Biochemist: A tryptophan stands out on the helical face of this site on YoeB, a putative bacterial mRNA interferase, and the binder is a nanobody.

The target sequence is: MEIVFLPKANDDLDFWKKSGNSIVQKKIHSLLLAISDSPFEGIGKPEPLKYNLTGKWSRRINSEHRIIYAVSEIEQIIKIYSLRGHYN

The starting nanobody is: EVQVVESGGGLVQPGGSLRLSCAASGFTLSGNNAAMGWYRQAPGNQHERVAIIYPFDVTQYPDSVKGRFTISRDNAKNTGYLQMNSLKSEDTAVYYCAARRRTEPSLKYWGQGTQVTVSS

Predicted starting complex, target first:
Amino acid sequence: MEIVFLPKANDDLDFWKKSGNSIVQKKIHSLLLAISDSPFEGIGKPEPLKYNLTGKWSRRINSEHRIIYAVSEIEQIIKIYSLRGHYN
Amino acid sequence: EVQVVESGGGLVQPGGSLRLSCAASGFTLSGNNAAMGWYRQAPGNQHERVAIIYPFDVTQYPDSVKGRFTISRDNAKNTGYLQMNSLKSEDTAVYYCAARRRTEPSLKYWGQGTQVTVSS
Repeated sequence: MEIVFLPKANDDLDFWKKSGNSIVQKKIHSLLLAISDSPFEGIGKPEPLKYNLTGKWSRRINSEHRIIYAVSEIEQIIKIYSLRGHYN
Repeated sequence: EVQVVESGGGLVQPGGSLRLSCAASGFTLSGNNAAMGWYRQAPGNQHERVAIIYPFDVTQYPDSVKGRFTISRDNAKNTGYLQMNSLKSEDTAVYYCAARRRTEPSLKYWGQGTQVTVSS
């Protein structure tokens, strides 16, 4: 499946690139690779989200930050919504 | 003007290697969350994606080329590459580079193509 980064996700990528935080950048790289390989299983505690985020999934970057994404089987794409912040 | 131009195609024997180049102008391949991919088309077939590289150098390959083909890019040269190893006759095709800038939803800019022929 192809990965598509939505507008907030693009801003988050810019933030992490500028941050110089190599630990988080390496983690994001590993998580995106895992999502692209098996979107519903693997590293980062993949978890389906509820309520206003139903249909989306979460992977843990660290205690503060998550990757929020959804899989469209019809379009054969993975939409990345966010790579920064917590969904509370 | 945004452009990508392929080079490095040619004739090679089975088991051989080639490296294709994709020179970008009018935008930065590694900047602004750009993505770049390689596609191929043999006569009578549809385009097949053989590699794509995303922000943070996340890569995808179909099973047909996984382990043999490697996509990369060089920020200093504003150029993407496709390293093709252990080439087979079924790899014979015209190879296209395609790219997008961060503001675009899909790979939008396509090169003219470069021929790769794998034959004895």

How do they meet?

Structural biologist: The nanobody's CDR2 lies across the target's first strand and two helices, reaching that tryptophan, Trp16, while CDR1 and CDR3 meet polar residues nearby. Numbering runs sequentially along each chain, not by an antibody scheme. All the structures and outcomes here are computed, so they are plausible but untested by experiment.

Biochemist: What does the nanobody mutant Q60P+R102K do?

Structural biologist: Gln60 in CDR2 hydrogen-bonds to the backbone of target Met1 and rests on Ser36. Arg102 in CDR3 lies against target Asn10 and forms salt bridges with Asp11 and Asp14. The calculation favors the pair, which becomes the best design so far. Pro60 sits on target Leu33 and Ser36, while Lys102 makes no lasting contact. Those salt bridges seem dispensable, though neither substitution can be credited alone.

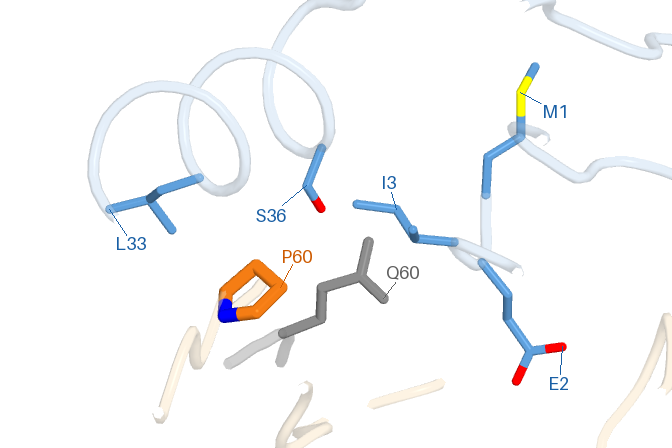
Q60P near target Met1, Leu33 and Ser36, with the old side chain gray, the new one orange and target residues blue. Only one of the repeated predictions is pictured each time, with dashes for its possible hydrogen bonds; only those that persist from model to model count as bonds in the text.

Biochemist: Building on that, what about Y54R+P55S?

Structural biologist: In CDR2, Tyr54 lies against target Glu2 and Ile3 and hydrogen-bonds to the Ile3 backbone, while Pro55 covers target Phe5 and Leu13. This mutant is strongly disfavored. The pose shifts: Arg54 pairs with target Glu2 and hydrogen-bonds to Ser36, and Ser55 only grazes target Phe5. Binder Phe56 leaves target Leu13, Trp16 and Lys17 for Ile3, Phe5 and His29. The new polar contacts apparently cannot replace the original packing.

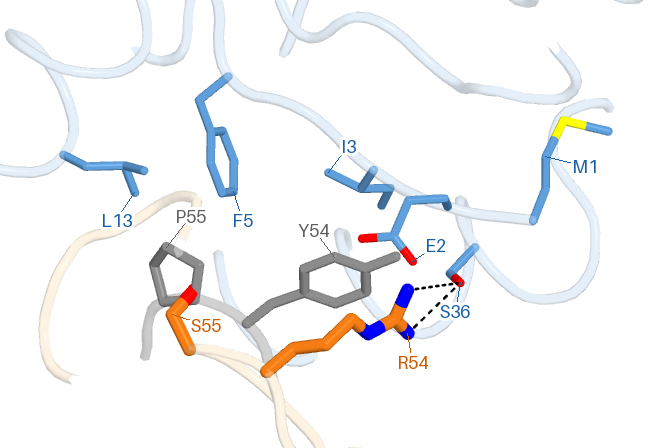
Y54R+P55S with target Glu2, Ile3, Phe5, Leu13 and Ser36.

Biochemist: And T103A?

Structural biologist: Thr103 in CDR3 only brushes target Val4 through Pro7, and Asn10. The substitution is predicted to be harmless but no improvement, so it is not kept. Ala103 has no stable contact, and binder Tyr54 loses its packing against target Glu2. The threonine probably contributes little here.

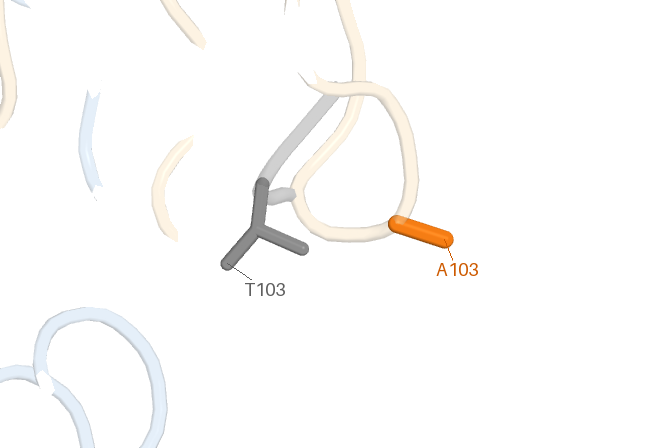
T103A, with the old binder laid onto the new pose and no target residue close enough to draw.

Biochemist: How does D57E fare?

Structural biologist: Asp57 in CDR2 makes only glancing contact with target His29. Glutamate is predicted to be very harmful, leaving no reliable pose. The charge is the same and the side chain just one carbon longer, and the contacts do not explain so large an effect.

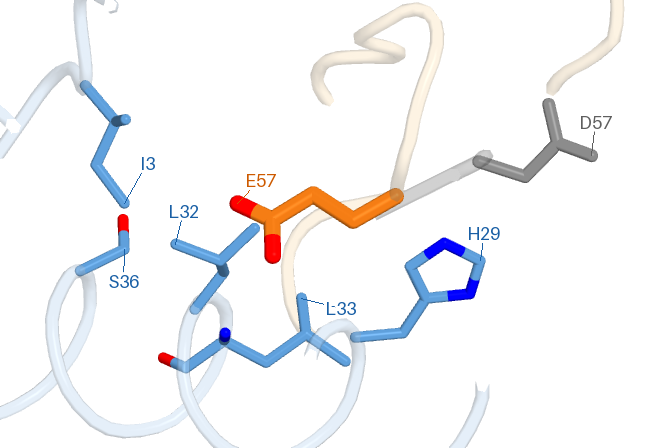
D57E near target His29, Leu32 and Leu33.

Biochemist: What happens with F56N?

Structural biologist: Phe56 in CDR2 nestles among target Leu13, Trp16, Lys17, Gln25 and Ile28. The calculation strongly disfavors asparagine and cannot place the nanobody with confidence. A small polar amide is presumably a poor substitute for a ring that fills the space between two helices.

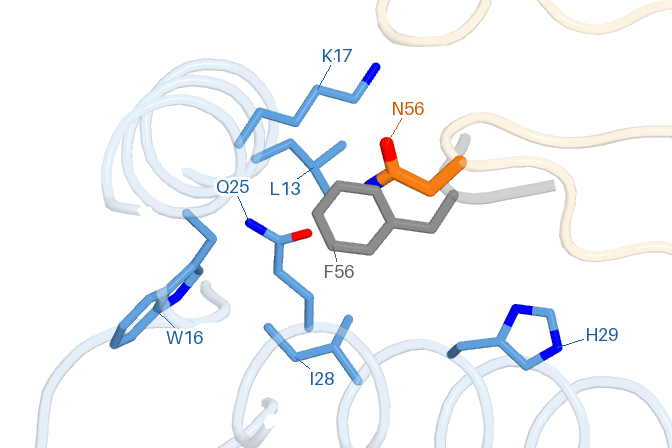
F56N laid onto the earlier design's pose, among target Leu13, Trp16, Lys17, Gln25 and Ile28.

Biochemist: What about P60M?

Structural biologist: Pro60 rests on target Leu33 and Ser36. Methionine is predicted to be harmful, so proline stays. Met60 keeps only target Ser36. The lost leucine contact may matter, as may trading a rigid ring for a flexible chain.

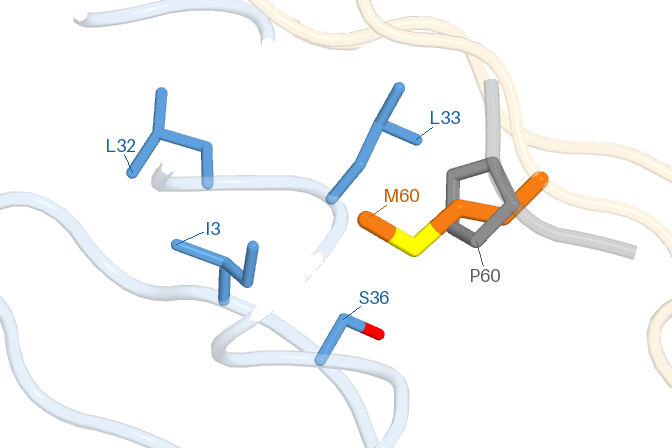
P60M beside target Leu33 and Ser36.

Biochemist: And Y54R+E104D?

Structural biologist: Tyr54 holds target Glu2 and Ile3, while Glu104 in CDR3 just skims target Val4. The pair is strongly disfavored, and no dependable pose emerges. Both mutants carrying Arg54 do badly, which points toward the loss of tyrosine, although neither isolates it.

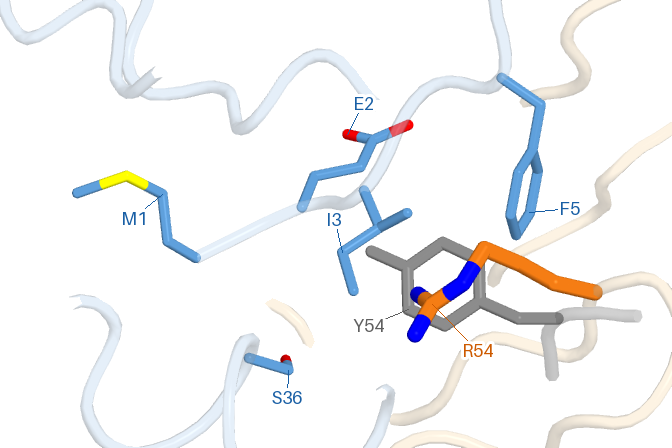
Y54R near target Glu2, Ile3 and Phe5.

Biochemist: How does N32S+P60Y compare?

Structural biologist: Asn32 in CDR1 hydrogen-bonds to target Asp14, and Pro60 touches target Leu33 and Ser36. The combination is predicted to be very harmful. Ser32 scarcely reaches target Asp14 and Lys17. Tyr60 lies against target Ile3, Leu33 and Ser36 and hydrogen-bonds to the backbones of Leu32 and Leu33. However, binder Tyr54 loses its packing on target Glu2, and binder Arg100 its hydrogen bond to the target's Ile3 backbone. The bulky ring may gain its contacts at the expense of the hold on the strand.

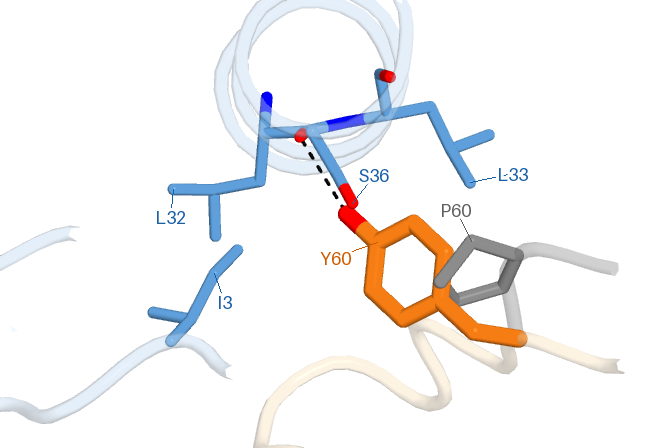
P60Y with target Ile3, Leu32, Leu33 and Ser36.

Biochemist: What of N33T+P55V+D57H?

Structural biologist: Asn33 in CDR1 leans on target Asn10, Pro55 covers target Phe5 and Leu13, and Asp57 grazes target His29. The calculation strongly disfavors this mutant and gives no trustworthy pose. Replacing the proline and aspartate could reshape the CDR2 turn around binder Phe56, but the effects cannot be separated.

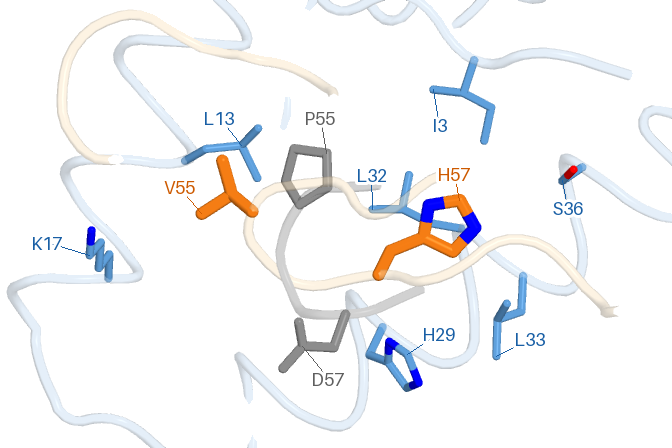
P55V+D57H near target Leu13, Lys17 and His29.

Biochemist: And G31S+P60Q+K102S?

Structural biologist: Gly31 in CDR1 and Lys102 have no steady partners, while Pro60 sits on target Leu33 and Ser36. The set is predicted to be helpful and becomes the best design so far. Ser31 makes no lasting contact, and Gln60 again meets the target's Met1 backbone and Ser36. Ser102 lies against target Phe5, forms a backbone-to-backbone hydrogen bond with it, and also bonds to target Asn10.

Elsewhere, binder Ser30 and Asn33 gain hydrogen bonds to target Lys17 and Asp14 respectively, and framework Arg49 gains a salt bridge to target Glu2, though binder Val58 leaves target His29. A small serine may let CDR3 settle against the strand, but it is not tested alone.

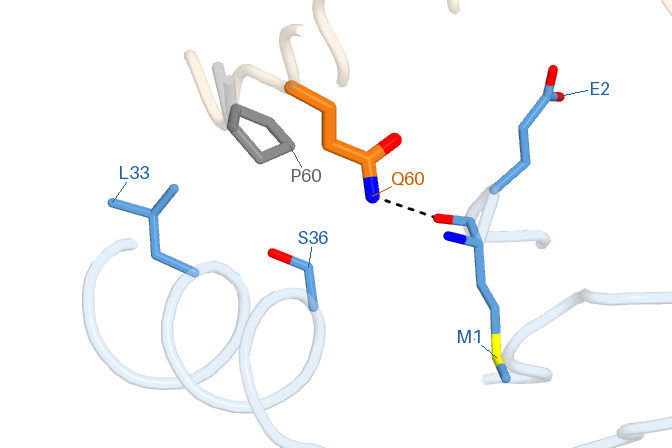
P60Q with target Met1, Glu2, Leu33 and Ser36.

Biochemist: From that design, what does N33T+Y54K+Q60N do?

Structural biologist: Asn33 now hydrogen-bonds to target Asn10, Asp14 and Lys17 and touches Leu13. Tyr54 holds target Glu2 and Ile3, and Gln60 reaches target Met1 and Ser36. This mutant is strongly disfavored, with no convincing placement. It probably disturbs the contacts with helix and strand at once.

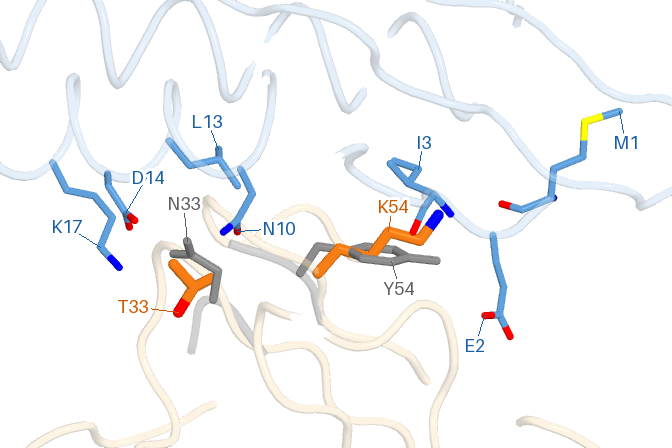
N33T+Y54K laid onto the earlier design's pose, with target Glu2, Ile3, Asn10, Asp14 and Lys17.

Biochemist: What about N33W+Y54P?

Structural biologist: Asn33 has that same network around target Asp14, and Tyr54 its hold on target Glu2 and Ile3. The pair is predicted to be very harmful, and the pose is uncertain. Tryptophan is unlikely to reproduce a compact amide's hydrogen bonds, and proline lacks tyrosine's reach, so either could be responsible.

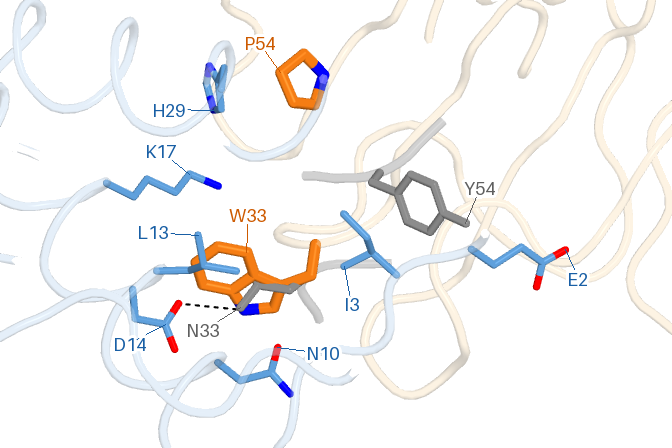
N33W+Y54P near target Glu2, Ile3, Asn10, Leu13 and Asp14.

Biochemist: How about I52V+Y54F?

Structural biologist: Ile52 in CDR2 and Tyr54 both press against target Glu2, and the tyrosine also contacts target Ile3 and bonds to its backbone. The calculation strongly disfavors the mutant, finding no reliable pose. Only a methyl group and a hydroxyl are removed. The hydroxyl's hydrogen bond is a plausible key, but the shorter residue at 52 may contribute.

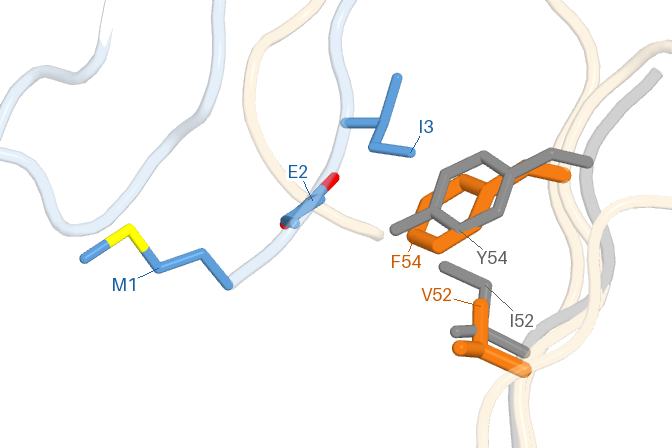
I52V+Y54F beside target Met1, Glu2 and Ile3.

Biochemist: And L107F?

Structural biologist: Leu107 in CDR3 has no stable contact with the target. Phenylalanine is favored by the calculation, giving a new best design so far. Phe107 only brushes target Glu2, so direct contacts hardly explain the gain. The larger ring might help support the loop.

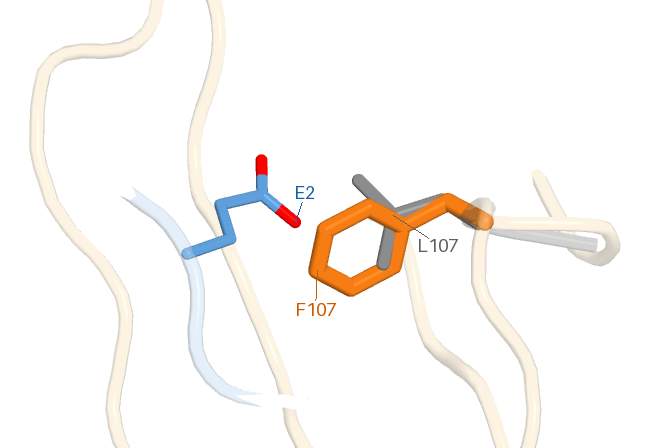
L107F near target Glu2.

Biochemist: What does Y54A+F107L do to that design?

Structural biologist: Tyr54 lies on target Glu2 and Ile3, and Phe107 is just within reach of target Glu2. The mutant is predicted to be very harmful and cannot be placed confidently. Restoring leucine undoes the preceding gain, but designs with Leu107 do adopt a pose, so the missing tyrosine is probably the main cause.

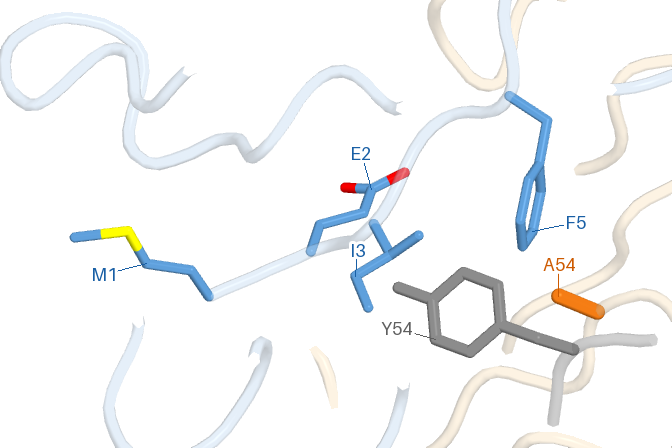
Y54A with target Met1, Glu2, Ile3 and Phe5.

Biochemist: What happens with Q60Y+R100G+P105I?

Structural biologist: Gln60 meets target Met1 and Ser36. In CDR3, Arg100 forms a salt bridge with target Glu2 and bonds to the Ile3 backbone, while Pro105 skims target Val4. The set is strongly disfavored, without a credible pose. Glycine cannot supply arginine's side-chain contacts, and tyrosine may crowd position 60, but their shares are unknown.

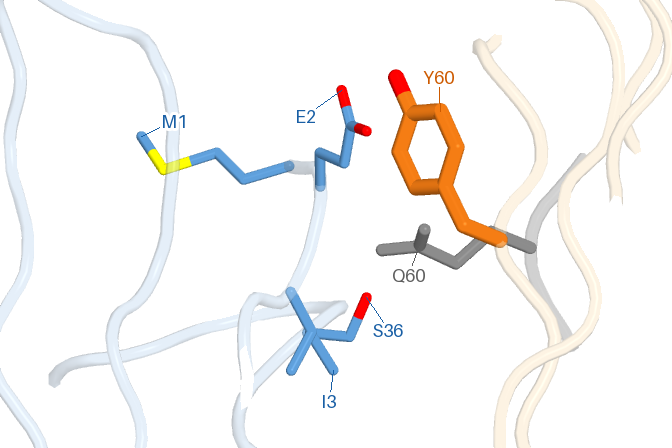
Q60Y near target Met1, Glu2, Ile3 and Ser36.

Biochemist: And Q60Y+S102G?

Structural biologist: Gln60 again touches target Met1 and Ser36, and Ser102 engages target Phe5 and Asn10. The predicted harm is large, and the pose is unresolved. Every mutant with Tyr60 does badly, though always alongside other substitutions. Glycine also removes serine's hydroxyl and may loosen CDR3.

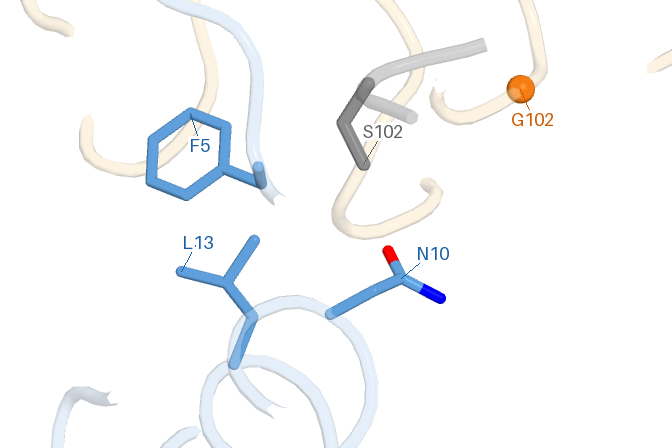
S102G laid onto the earlier design's pose, with target Phe5, Asn10 and Leu13.

Biochemist: How does F56Q+S102L+E104F fare?

Structural biologist: Phe56 fills the pocket beside target Trp16, and its backbone hydrogen-bonds to target His29. Ser102 engages target Phe5 and Asn10, and Glu104 grazes target Val4. The calculation strongly disfavors this mutant. The nanobody takes a different pose, in which Gln56 has no steady partner. Leu102 keeps the backbone bond to target Phe5 and rests on Asn10. Phe104 pairs with the backbone of target Ile3 and lies against Ile3, Phe5, His29, Leu32 and Leu33. An aromatic ring elsewhere apparently does not make up for the original arrangement.

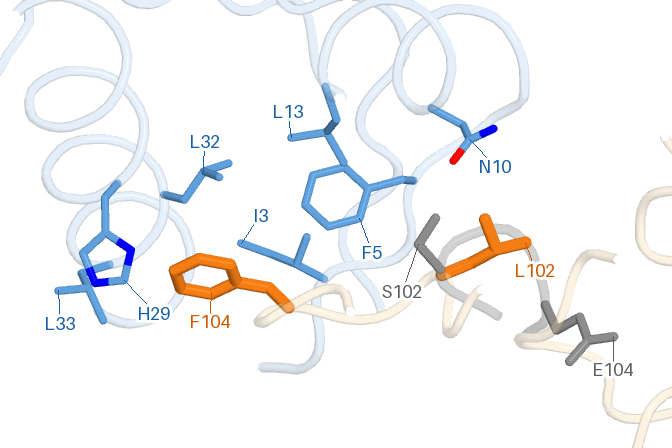
S102L+E104F with target Ile3, Phe5, Asn10, His29, Leu32 and Leu33.

Biochemist: What about Y54E?

Structural biologist: Tyr54 rests on target Glu2 and Ile3 and bonds to the Ile3 backbone. Glutamate is predicted to be very harmful, with no dependable pose. This single substitution isolates the position's importance. Repulsion from target Glu2 may contribute, but mutants with positive or neutral replacements also do badly, so losing the ring with its hydroxyl is the likelier common cause.

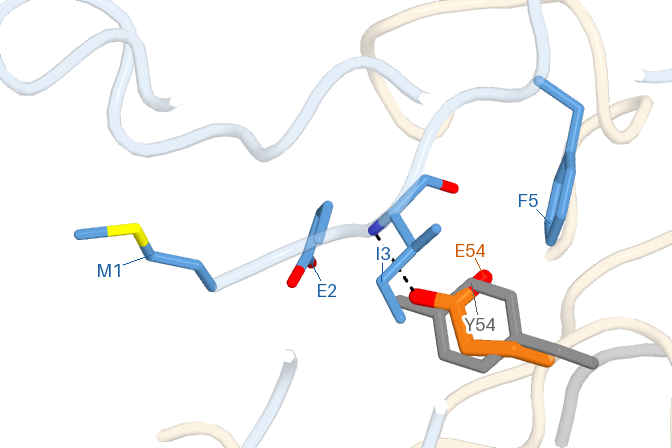
Y54E beside target Met1, Glu2, Ile3 and Phe5.

Biochemist: Which design ranks highest overall?

Structural biologist: The one carrying G31S+R102S+L107F relative to the start, with glutamine back at position 60. The calculation strongly favors it over the starting nanobody and models its interface with confidence.

Its sequence is: EVQVVESGGGLVQPGGSLRLSCAASGFTLSSNNAAMGWYRQAPGNQHERVAIIYPFDVTQYPDSVKGRFTISRDNAKNTGYLQMNSLKSEDTAVYYCAARRSTEPSFKYWGQGTQVTVSS

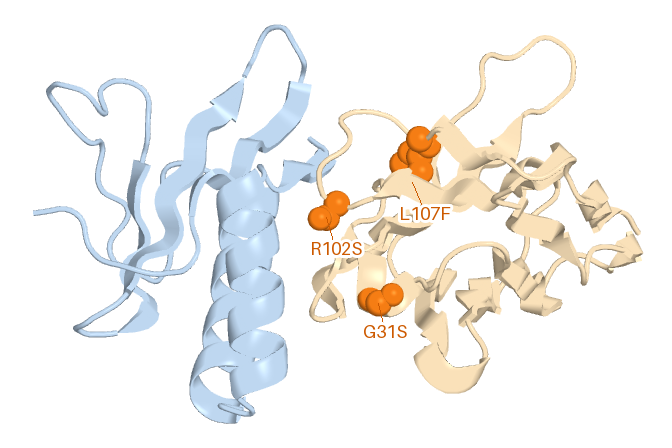
The whole final complex, with the target pale blue, the binder pale orange and the side chains of G31S+R102S+L107F as orange spheres.

Biochemist: So what does this target want from a binder?

Structural biologist: The predictions favor two aromatic anchors in CDR2: phenylalanine at 56, between the helices beside target Trp16, and tyrosine at 54, bonding to the target's Ile3 backbone. Nonpolar residues flank them, with Pro55 on target Phe5 and Leu13, and Val58 on target Leu32 and Leu33.

Around that core, the favored design offers well-matched polar groups. Binder Asn33 bonds to target Asn10, Asp14 and Lys17, a small serine at 102 meets target Phe5 and Asn10, and binder Tyr39, Arg49, Ile52 and Arg100 surround target Glu2. Glutamine and proline both appear at 60 in favored designs, and phenylalanine is preferred to leucine at 107.

The predictions argue against replacing either anchor, lengthening Asp57 to glutamate, or putting methionine, and probably tyrosine, at 60. They also disfavor mutants that gain new contacts while displacing the anchors from theirs.